User: What surface does this antibody Fv cover on its target, a C2 domain-containing protein from Putridiphycobacter roseus?

Target: MFTACQKKGCQTIYAINYSPSAEKQDGSCIYYTKGNISKIELSNFPKMDLNNEPWDADSPADIFIRYTDSMDVVKYQTAELVDVNDVVSWIFPLPIGFNKNEGVVYFKVYEADDFTVESMGIIPLDFDAYMHEANNELNKYPDSIMVSQDEIELKIFVDWTV

Starting Fv: VH: QVQLQESGGDLVKPGGSLRLSCAASGFTDNYGYSNWVRQAPGKGLEWLSSIWWDGSYINYADSVKGRFTISRDNAKNSLYLQMNSLRAEDTAVYYCAREGFEQGIGGALAYWGQGTLVTVSS VL: QSALTQPPSASGSPGQSVTISCTGTSSGGGGLEFVSWYQQHPGKAPKLMIYEVSKRPSGVPDRFSGSKSGNTASLTVSGLQAEDEADYFCSSLAGASRAVFGGGTKLTVL

Predicted starting complex, target first:
């Protein structure tokens, strides 16, 4: 009885070394373990502060975001965008890096005015949940991650790397 | 070791102009806001202006808006303050200061220069 | 009005604790999340002692501590030493990058 040789390789489509011609999985898959945030898109936010008052009496909110690690250490802060009324975004020419196993990170959204800076809300994100090891049904290594809490909706654009 | 060093302070007459410089050395990056802060003799600190690391966002205190211009040159690791229409009340020590994001310090001034004296007098 | 109010002076003896207050006027509630404290010796540049209310930069002794309650932030200097005699300024953000300074407190070590 003659058995044909099968091409071995990585059959996992989201692996770095995915081989579309592989006929048998051989344990050679290599996965991304790092990433960079290239862009954050804000698509929704609270229209009222914690005292149920508009953030700005005569114009839309002025908004910035702080990115912190699990120890509340600030890793990045966006520039302030003035008169935010619609979907807005921050593009990062210096990418914000993260690594596997760094824990939950936080996106803290602030409203700024001429006199104070006030928190709109805090959105947690665990990048490990989108990596190959996570035991969940999320898509792995997506180009973007949608996160929301309360009335804040963010889209986090990620360039995954080794 | 990191350093900020101001230069360009001088005696000028009212209505005159002066350009201050701040040279940065030893920093691993230029990320965050860089600032000018002044202190009149025997008085407290007054924030004047800030600029984002890439130059895309600039703020001024009302006391100097329209008269002072902040700028930076990242190739030279330098921060500048162009001061026009100087008044006697602009007499102060001028400091450059910046955030320390490499230490996780944002929203506060982790690094300060030694200051440069500007005297506006007829 | 977001001015920060500090007492003009404070004093204590060596080994004692002194607390310096910094009161904001924000009507929107917790506008003091970004309070920082600066020490300034005569003829010297300010030095950051506390940021984000209660965090210490590397190299600042743990006898310097910060806190807040309502619209008032506090700097506490415990175990006072002669070299703690200086001016102390609080600061807060008034925008993403704008800063407001308090008027300063002269701390005298008796």
């Amino acid at each position: 009885m003659f058995t044909a040789c099968q091409k071995k390789g990585c059959q996992t489509i989201y692996a770095i070394n995915y081989s579309p011609s592989a006929e048998k999985q051989d344990g050679s898959c290599i996965y991304y373990t790092k990433g960079n945030i290239s862009k954050i898109e804000l698509s929704n936010f609270p229209k009222m502060d914690l005292n149920n008052e508009p953030w700005d009496a005569d114009s839309p909110a002025d908004i910035f975001i702080r990115y912190t690690d699990s120890m509340d250490v600030v890793k990045y802060q966006t520039a302030e965008l003035v008169d935010v009324n619609d979907v807005v975004s921050w593009i990062f020419p210096l990418p914000i890096g993260f690594n596997k196993n760094e824990g939950v990170v936080y996106f803290k959204v602030y409203e700024a005015d001429d006199f104070t800076v006030e928190s709109m809300g805090i959105i947690p994100l665990d990048f490990d949940a989108y990596m190959h090891e996570a035991n969940n049904e999320l898509n792995k290594y997506p180009d973007s991650i949608m996160v929301s809490q309360d009335e804040i909706e963010l889209k986090i654009f990620v360039d995954w790397t080794v | 070791q990191v350093q900020l060093q101001e230069s360009g302070g001088d005696l000028v007459k009212p209505g005159g102009s002066l350009r201050l410089s701040c040279a940065a050395s030893g920093f691993t990056d230029n990320y965050g806001y860089s600032n000018w802060v002044r202190q009149a003799p025997g008085k407290g600190l007054e924030w004047l202006s800030s600029i984002w690391w890439d130059g895309s966002y600039i703020n001024y205190a009302d006391s100097v808006k329209g008269r002072f211009t902040i700028s930076r040159d990242n190739a030279k690791n330098s921060l500048y303050l162009q001061m026009n229409s100087l008044r006697a009340e602009d007499t102060a020590v001028y400091y450059c200061a910046r955030e320390g994001f490499e230490q996780g310090i944002g929203g506060a001034l982790a690094y300060w220069g030694q200051g440069t004296l500007v005297t506006v007098s007829s | 009005q977001s001015a920060l109010t500090q007492p003009p002076s404070a004093s204590g003896s060596p080994g004692q604790s002194v607390t310096i207050s910094c009161t904001g006027t924000s009507s929107g509630g917790g506008g003091l999340e970004f309070v920082s404290w600066y020490q300034q010796h005569p003829g010297k540049a300010p030095k950051l002692m506390i940021y984000e209310v209660s965090k210490r930069p590397s190299g600042v002794p743990d006898r310097f501590s910060g806190s807040k309650s309502g619209n008032t932030a506090s700097l506490t200097v415990s175990g006072l030493q002669a070299e703690d005699e200086a001016d102390y300024f609080c600061s807060s953000l008034a925008g993403a990058s704008r800063a407001v300074f308090g008027g300063g407190t002269k701390l005298t070590v008796l």

Expert: It covers strands and adjoining loops, where hydrophobic side chains such as the target's Phe64, Tyr76, Phe115 and Val117 lie among the charged Arg66, Asp72, Glu80 and Asp114. Numbering runs sequentially along each chain. However plausible, the structures and binding effects here are computed, not measured.

User: What is the expected outcome of proline in place of light-chain Phe34, with asparagine in place of light-chain Leu93?

Expert: Probably diminished binding. In the parent sequence, Phe34 rests against the target's Arg66, Tyr110 and Val117, while Leu93 grazes Phe115 and Val117. The design has no reliable pose, but losing hydrophobic surface may explain the decline.

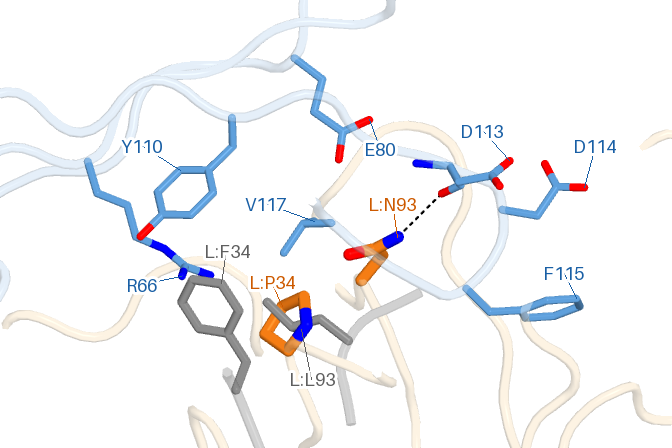
Light-chain Pro34 and Asn93 near the target's Arg66, Tyr110, Phe115 and Val117, with old side chains gray, new ones orange and target residues blue. The close-ups each come from a single predicted structure, whose polar contacts are dashed; a bond that most other predictions lack is treated as absent in the text.

User: Would binding be weaker or stronger with tyrosine in place of heavy-chain Asp54, threonine in place of heavy-chain Gly104 and phenylalanine in place of light-chain Gly28?

Expert: Weaker, most likely. Asp54 has no lasting target contact, Gly104 skims the target's Val73 and Val74, and Gly28 skims its Asn51 and Glu118. Replacing glycines may restrict the loops, though no dependable pose shows this.

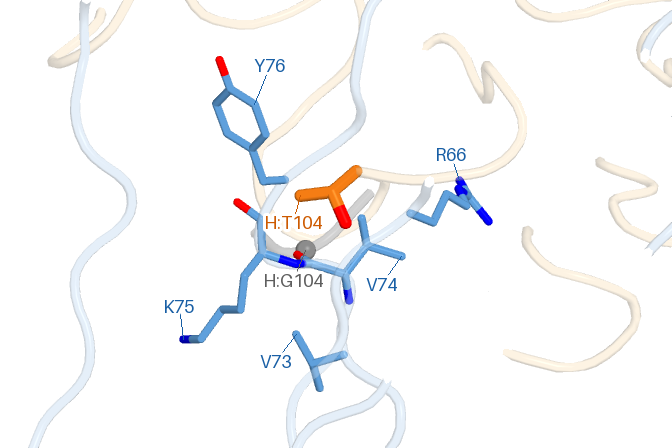
Heavy-chain Thr104, overlaid on the parent pose, near the target's Val73 and Val74.

User: How would you describe the impact of arginine in place of both heavy-chain Tyr33 and light-chain Glu33, with serine in place of light-chain Gly28?

Expert: Negative, most likely. All three original residues are peripheral, with Tyr33 brushing the target's Gln77, Ala79 and Glu80, and Glu33 its Tyr110 and Ser119. The new placement is uncertain, and the old contacts don't explain the loss.

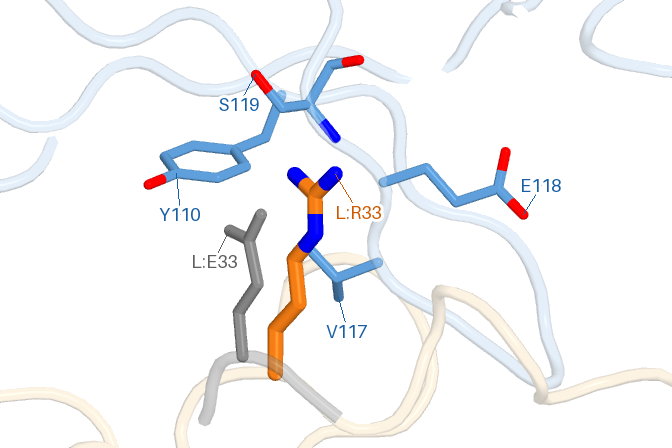
Light-chain Arg33, overlaid on the parent pose, near the target's Tyr110 and Ser119.

User: What should I expect from threonine in place of heavy-chain Asp54 and proline in place of heavy-chain Phe101?

Expert: Probably poorer binding. Phe101, in CDR-H3, lies against the target's Val74, Tyr76 and Gln77. No clear pose emerges, but giving up that ring seems a likelier cause than changing the unengaged Asp54.

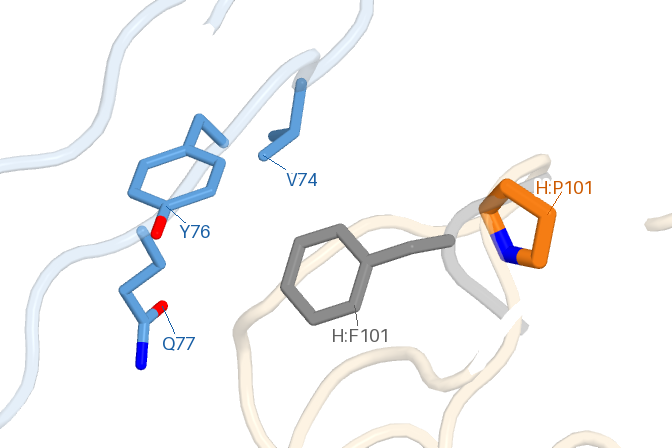
Heavy-chain Pro101, overlaid on the parent pose, near the target's Val74, Tyr76 and Gln77.

User: Is binding weaker or stronger with phenylalanine in place of heavy-chain Gly106 and arginine in place of light-chain Ser97?

Expert: Much stronger, most likely. Gly106 offers only a backbone hydrogen bond to the target's Arg66, whereas Phe106 covers Val74, Tyr76 and Gln77. Ser97 has no stable partner, whereas Arg97 forms a salt bridge with the target's Glu80 and a hydrogen bond to the Thr78 backbone.

The pose shifts, moving heavy-chain Phe101 toward the target's Ile96 and heavy-chain Tyr31 toward its Pro93. Added burial and charge pairing could both contribute, and this design becomes the parent sequence.

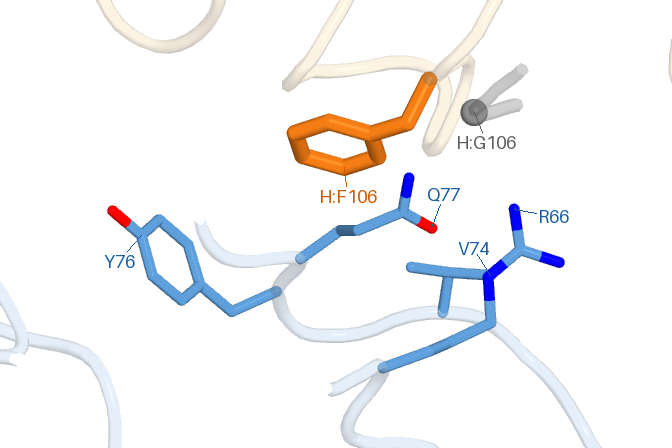
Heavy-chain Phe106 with the target's Arg66, Val74, Tyr76 and Gln77.

User: What is the impact of threonine in place of heavy-chain Tyr33, histidine in place of heavy-chain Phe106 and tyrosine in place of light-chain Phe34?

Expert: Strongly negative, most likely. In the parent sequence, Tyr33 meets the target's Ala79, Phe106 covers the Val74 patch, and Phe34 also reaches the target's Phe64. The pose is unresolved, but polar groups on the two rings may be costly to bury.

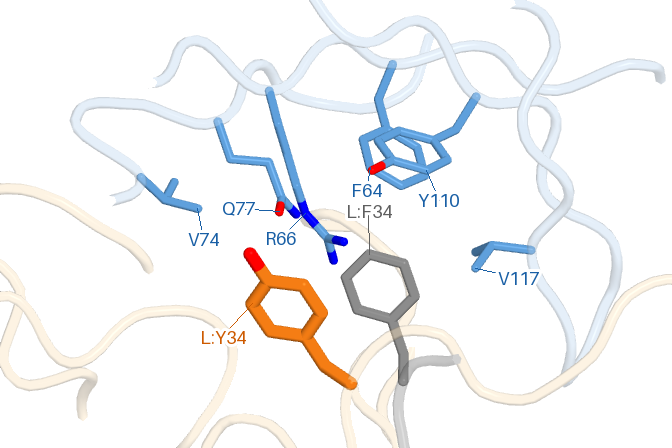
Light-chain Tyr34 near the target's Phe64, Arg66, Tyr110 and Val117.

User: What is expected of isoleucine in place of heavy-chain Tyr33, with lysine in place of both light-chain Leu93 and Arg97?

Expert: Probably reduced binding. Ile33 loses the target's Ala79, and Lys93 only grazes Val117, where leucine sits snugly. Lys97 pairs with the target's Asp62 but gives up arginine's bonds to Thr78 and Glu80. Any of these losses could matter.

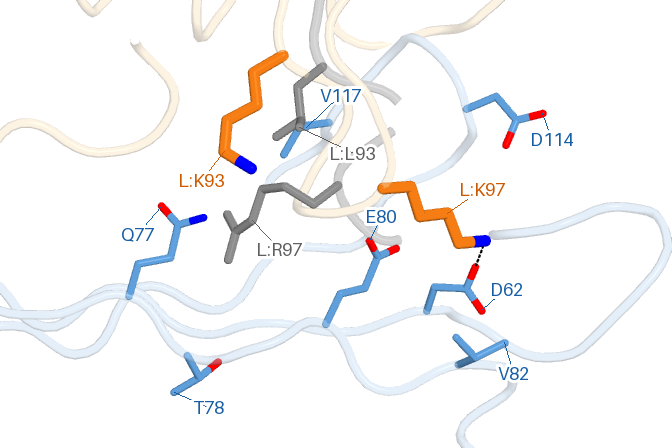
Light-chain Lys97 and Lys93 near the target's Asp62, Glu80 and Val117.

User: Would glutamine in place of heavy-chain Tyr57, aspartate in place of heavy-chain Phe106 and leucine in place of light-chain Ser92 weaken or strengthen binding?

Expert: Weaken it greatly, most likely. Tyr57 leans on the target's Ala79 and Leu81, while Ser92 just reaches Phe115. No trustworthy pose results, but two aromatic contacts are removed, and aspartate seems ill suited to the largely nonpolar Val74 and Tyr76 patch.

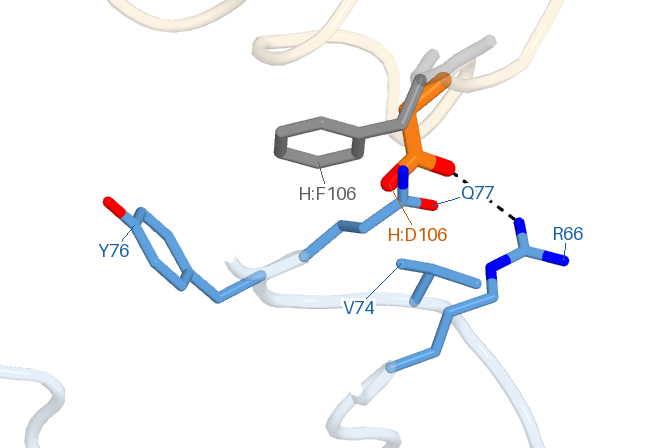
Heavy-chain Asp106 near the target's Val74, Tyr76 and Gln77.

User: How is binding affected by three light-chain mutations: tryptophan in place of Ser26, aspartate in place of Glu52 and methionine in place of Ala94?

Expert: Positively, most likely. Ser26 hardly reaches the target's Thr116, but Trp26 lies against both Phe115 and Thr116. Met94 keeps alanine's contact with the target's Phe115 and adds Val117, while Asp52 preserves the salt bridge to Arg66. Light-chain Lys55 also regains bonds to the target's Asp72. Fuller coverage of the Phe115 loop plausibly helps, and all three mutations join the parent sequence.

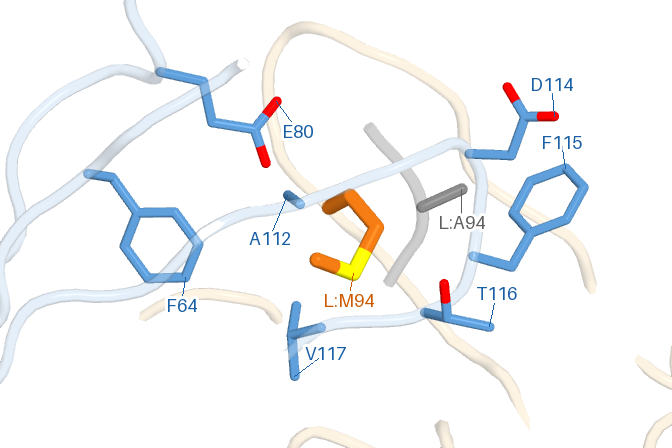
Light-chain Met94 near the target's Phe115 and Val117, with the old binder overlaid on the new pose.

User: What outcome is expected for leucine in place of both heavy-chain Gly104 and light-chain Phe34?

Expert: Probably greatly diminished binding. Leu104, like glycine, makes only glancing contact around the target's Val74. Leu34 keeps the target's Phe64, Arg66 and Val117 but loses Tyr110. This suggests that the ring's reach matters, though losing the glycine may also hurt.

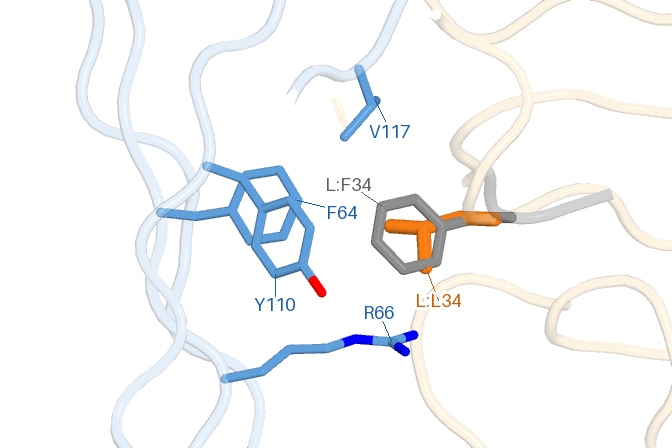
Light-chain Leu34 with the target's Phe64, Arg66, Tyr110 and Val117.

User: Is binding weaker or stronger with isoleucine in place of heavy-chain Tyr31, serine in place of light-chain Gly29 and glutamate in place of light-chain Gly30?

Expert: Stronger, most likely. Ile31 retains the target's Pro93 and trades a hydrogen bond to the Leu94 backbone for contact with Tyr76. Ser29, like glycine, has no regular partner. Where Gly30 only brushes the target's Thr116, Glu30 hydrogen-bonds to it, though near the like charges of Asp113 and Glu118. The new contacts may outweigh that repulsion, and this design becomes the parent sequence.

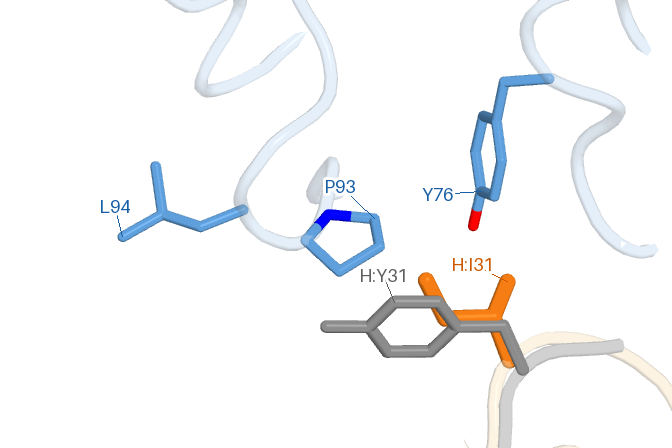
Heavy-chain Ile31 with the target's Tyr76, Pro93 and Leu94.

User: How would you describe the effect of leucine in place of heavy-chain Phe101, threonine in place of light-chain Glu33 and histidine in place of light-chain Arg97?

Expert: Very negative, most likely. In this parent sequence, Phe101 contacts the target's Ile96, Glu33 skims Val117, and Arg97 pairs with Asp62. The design finds no convincing pose, but histidine, being shorter and mostly neutral, would struggle to keep that salt bridge.

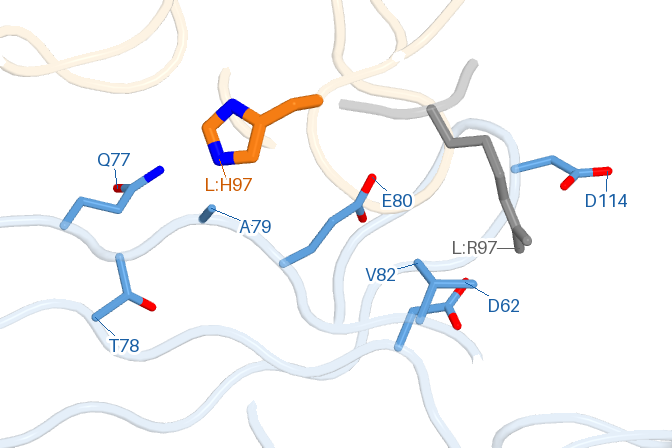
Light-chain His97, overlaid on the parent pose, near the target's Asp62 and Glu80.

User: What is expected of valine in place of heavy-chain Phe106, proline in place of light-chain Phe34 and threonine in place of light-chain Asp52?

Expert: Probably much poorer binding. The mutations remove the rings covering the target's Tyr76 and Tyr110 patches, along with the charge that pairs with its Arg66. Without a settled pose, their shares are unclear.

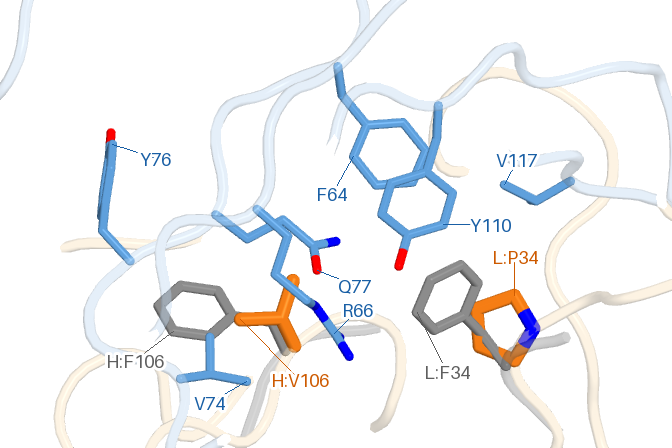
Heavy-chain Val106 and light-chain Pro34, overlaid on the parent pose, near the target's Arg66, Tyr76 and Tyr110.

User: Would binding be weaker or stronger with tyrosine in place of light-chain Phe34 and glycine in place of light-chain Arg97?

Expert: Far weaker, most likely. Glycine cannot form the salt bridge to the target's Asp62, and tyrosine's hydroxyl may fit poorly among Phe64, Tyr110 and Val117. Both are inferences, since the pose is uncertain.

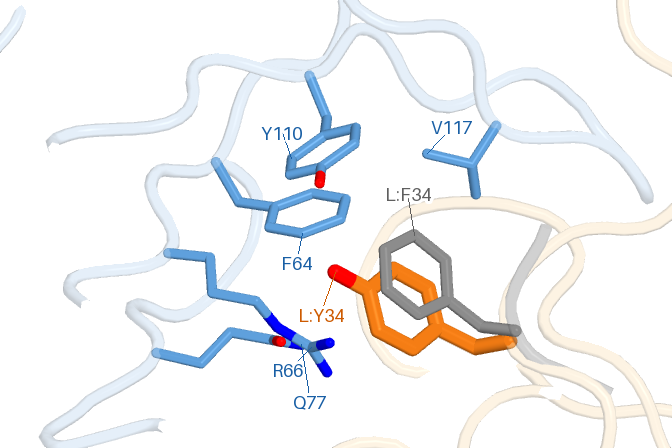
Light-chain Tyr34, overlaid on the parent pose, near the target's Phe64, Tyr110 and Val117.

User: Which design is best overall, and what does this target want?

Expert: The best carries heavy-chain Ile31 and Phe106 with light-chain Trp26, Ser29, Glu30, Asp52, Met94 and Arg97. It has a confidently modelled interface and is predicted to bind far better than the starting Fv.

Its sequence: VH: QVQLQESGGDLVKPGGSLRLSCAASGFTDNIGYSNWVRQAPGKGLEWLSSIWWDGSYINYADSVKGRFTISRDNAKNSLYLQMNSLRAEDTAVYYCAREGFEQGIFGALAYWGQGTLVTVSS VL: QSALTQPPSASGSPGQSVTISCTGTWSGSEGLEFVSWYQQHPGKAPKLMIYDVSKRPSGVPDRFSGSKSGNTASLTVSGLQAEDEADYFCSSLMGARRAVFGGGTKLTVL

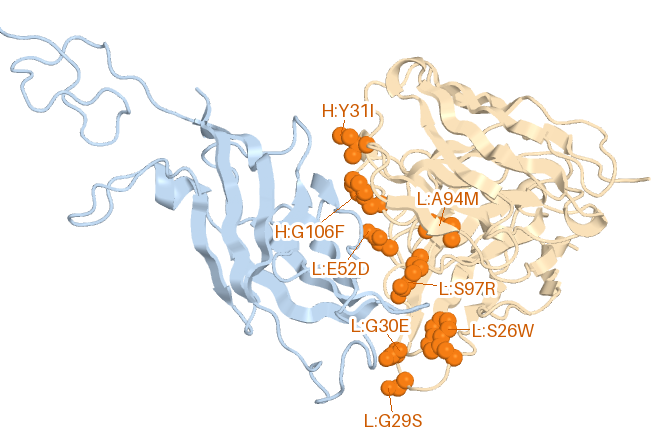
The whole final complex, with the target pale blue, the binder pale orange and side chains that differ from the start as orange spheres.

The predictions favor phenylalanine at heavy-chain 106, over the target's Val74, Tyr76 and Gln77, and at light-chain 34, against its Phe64, Arg66, Tyr110 and Val117. Around these, they favor hydrophobic side chains: heavy-chain Ile31 by the target's Pro93, heavy-chain Phe101 by Ile96, heavy-chain Tyr57 by Leu81, and light-chain Trp26 by Phe115.

They also favor complementary charges, with an acid at light-chain 52 for the target's Arg66, light-chain Lys55 for Asp72, and light-chain Arg97 for Asp62 or Glu80. They argue against shrinking the two central phenylalanines, making them polar or replacing Arg97. Since every design combines mutations, each single-position preference remains an inference.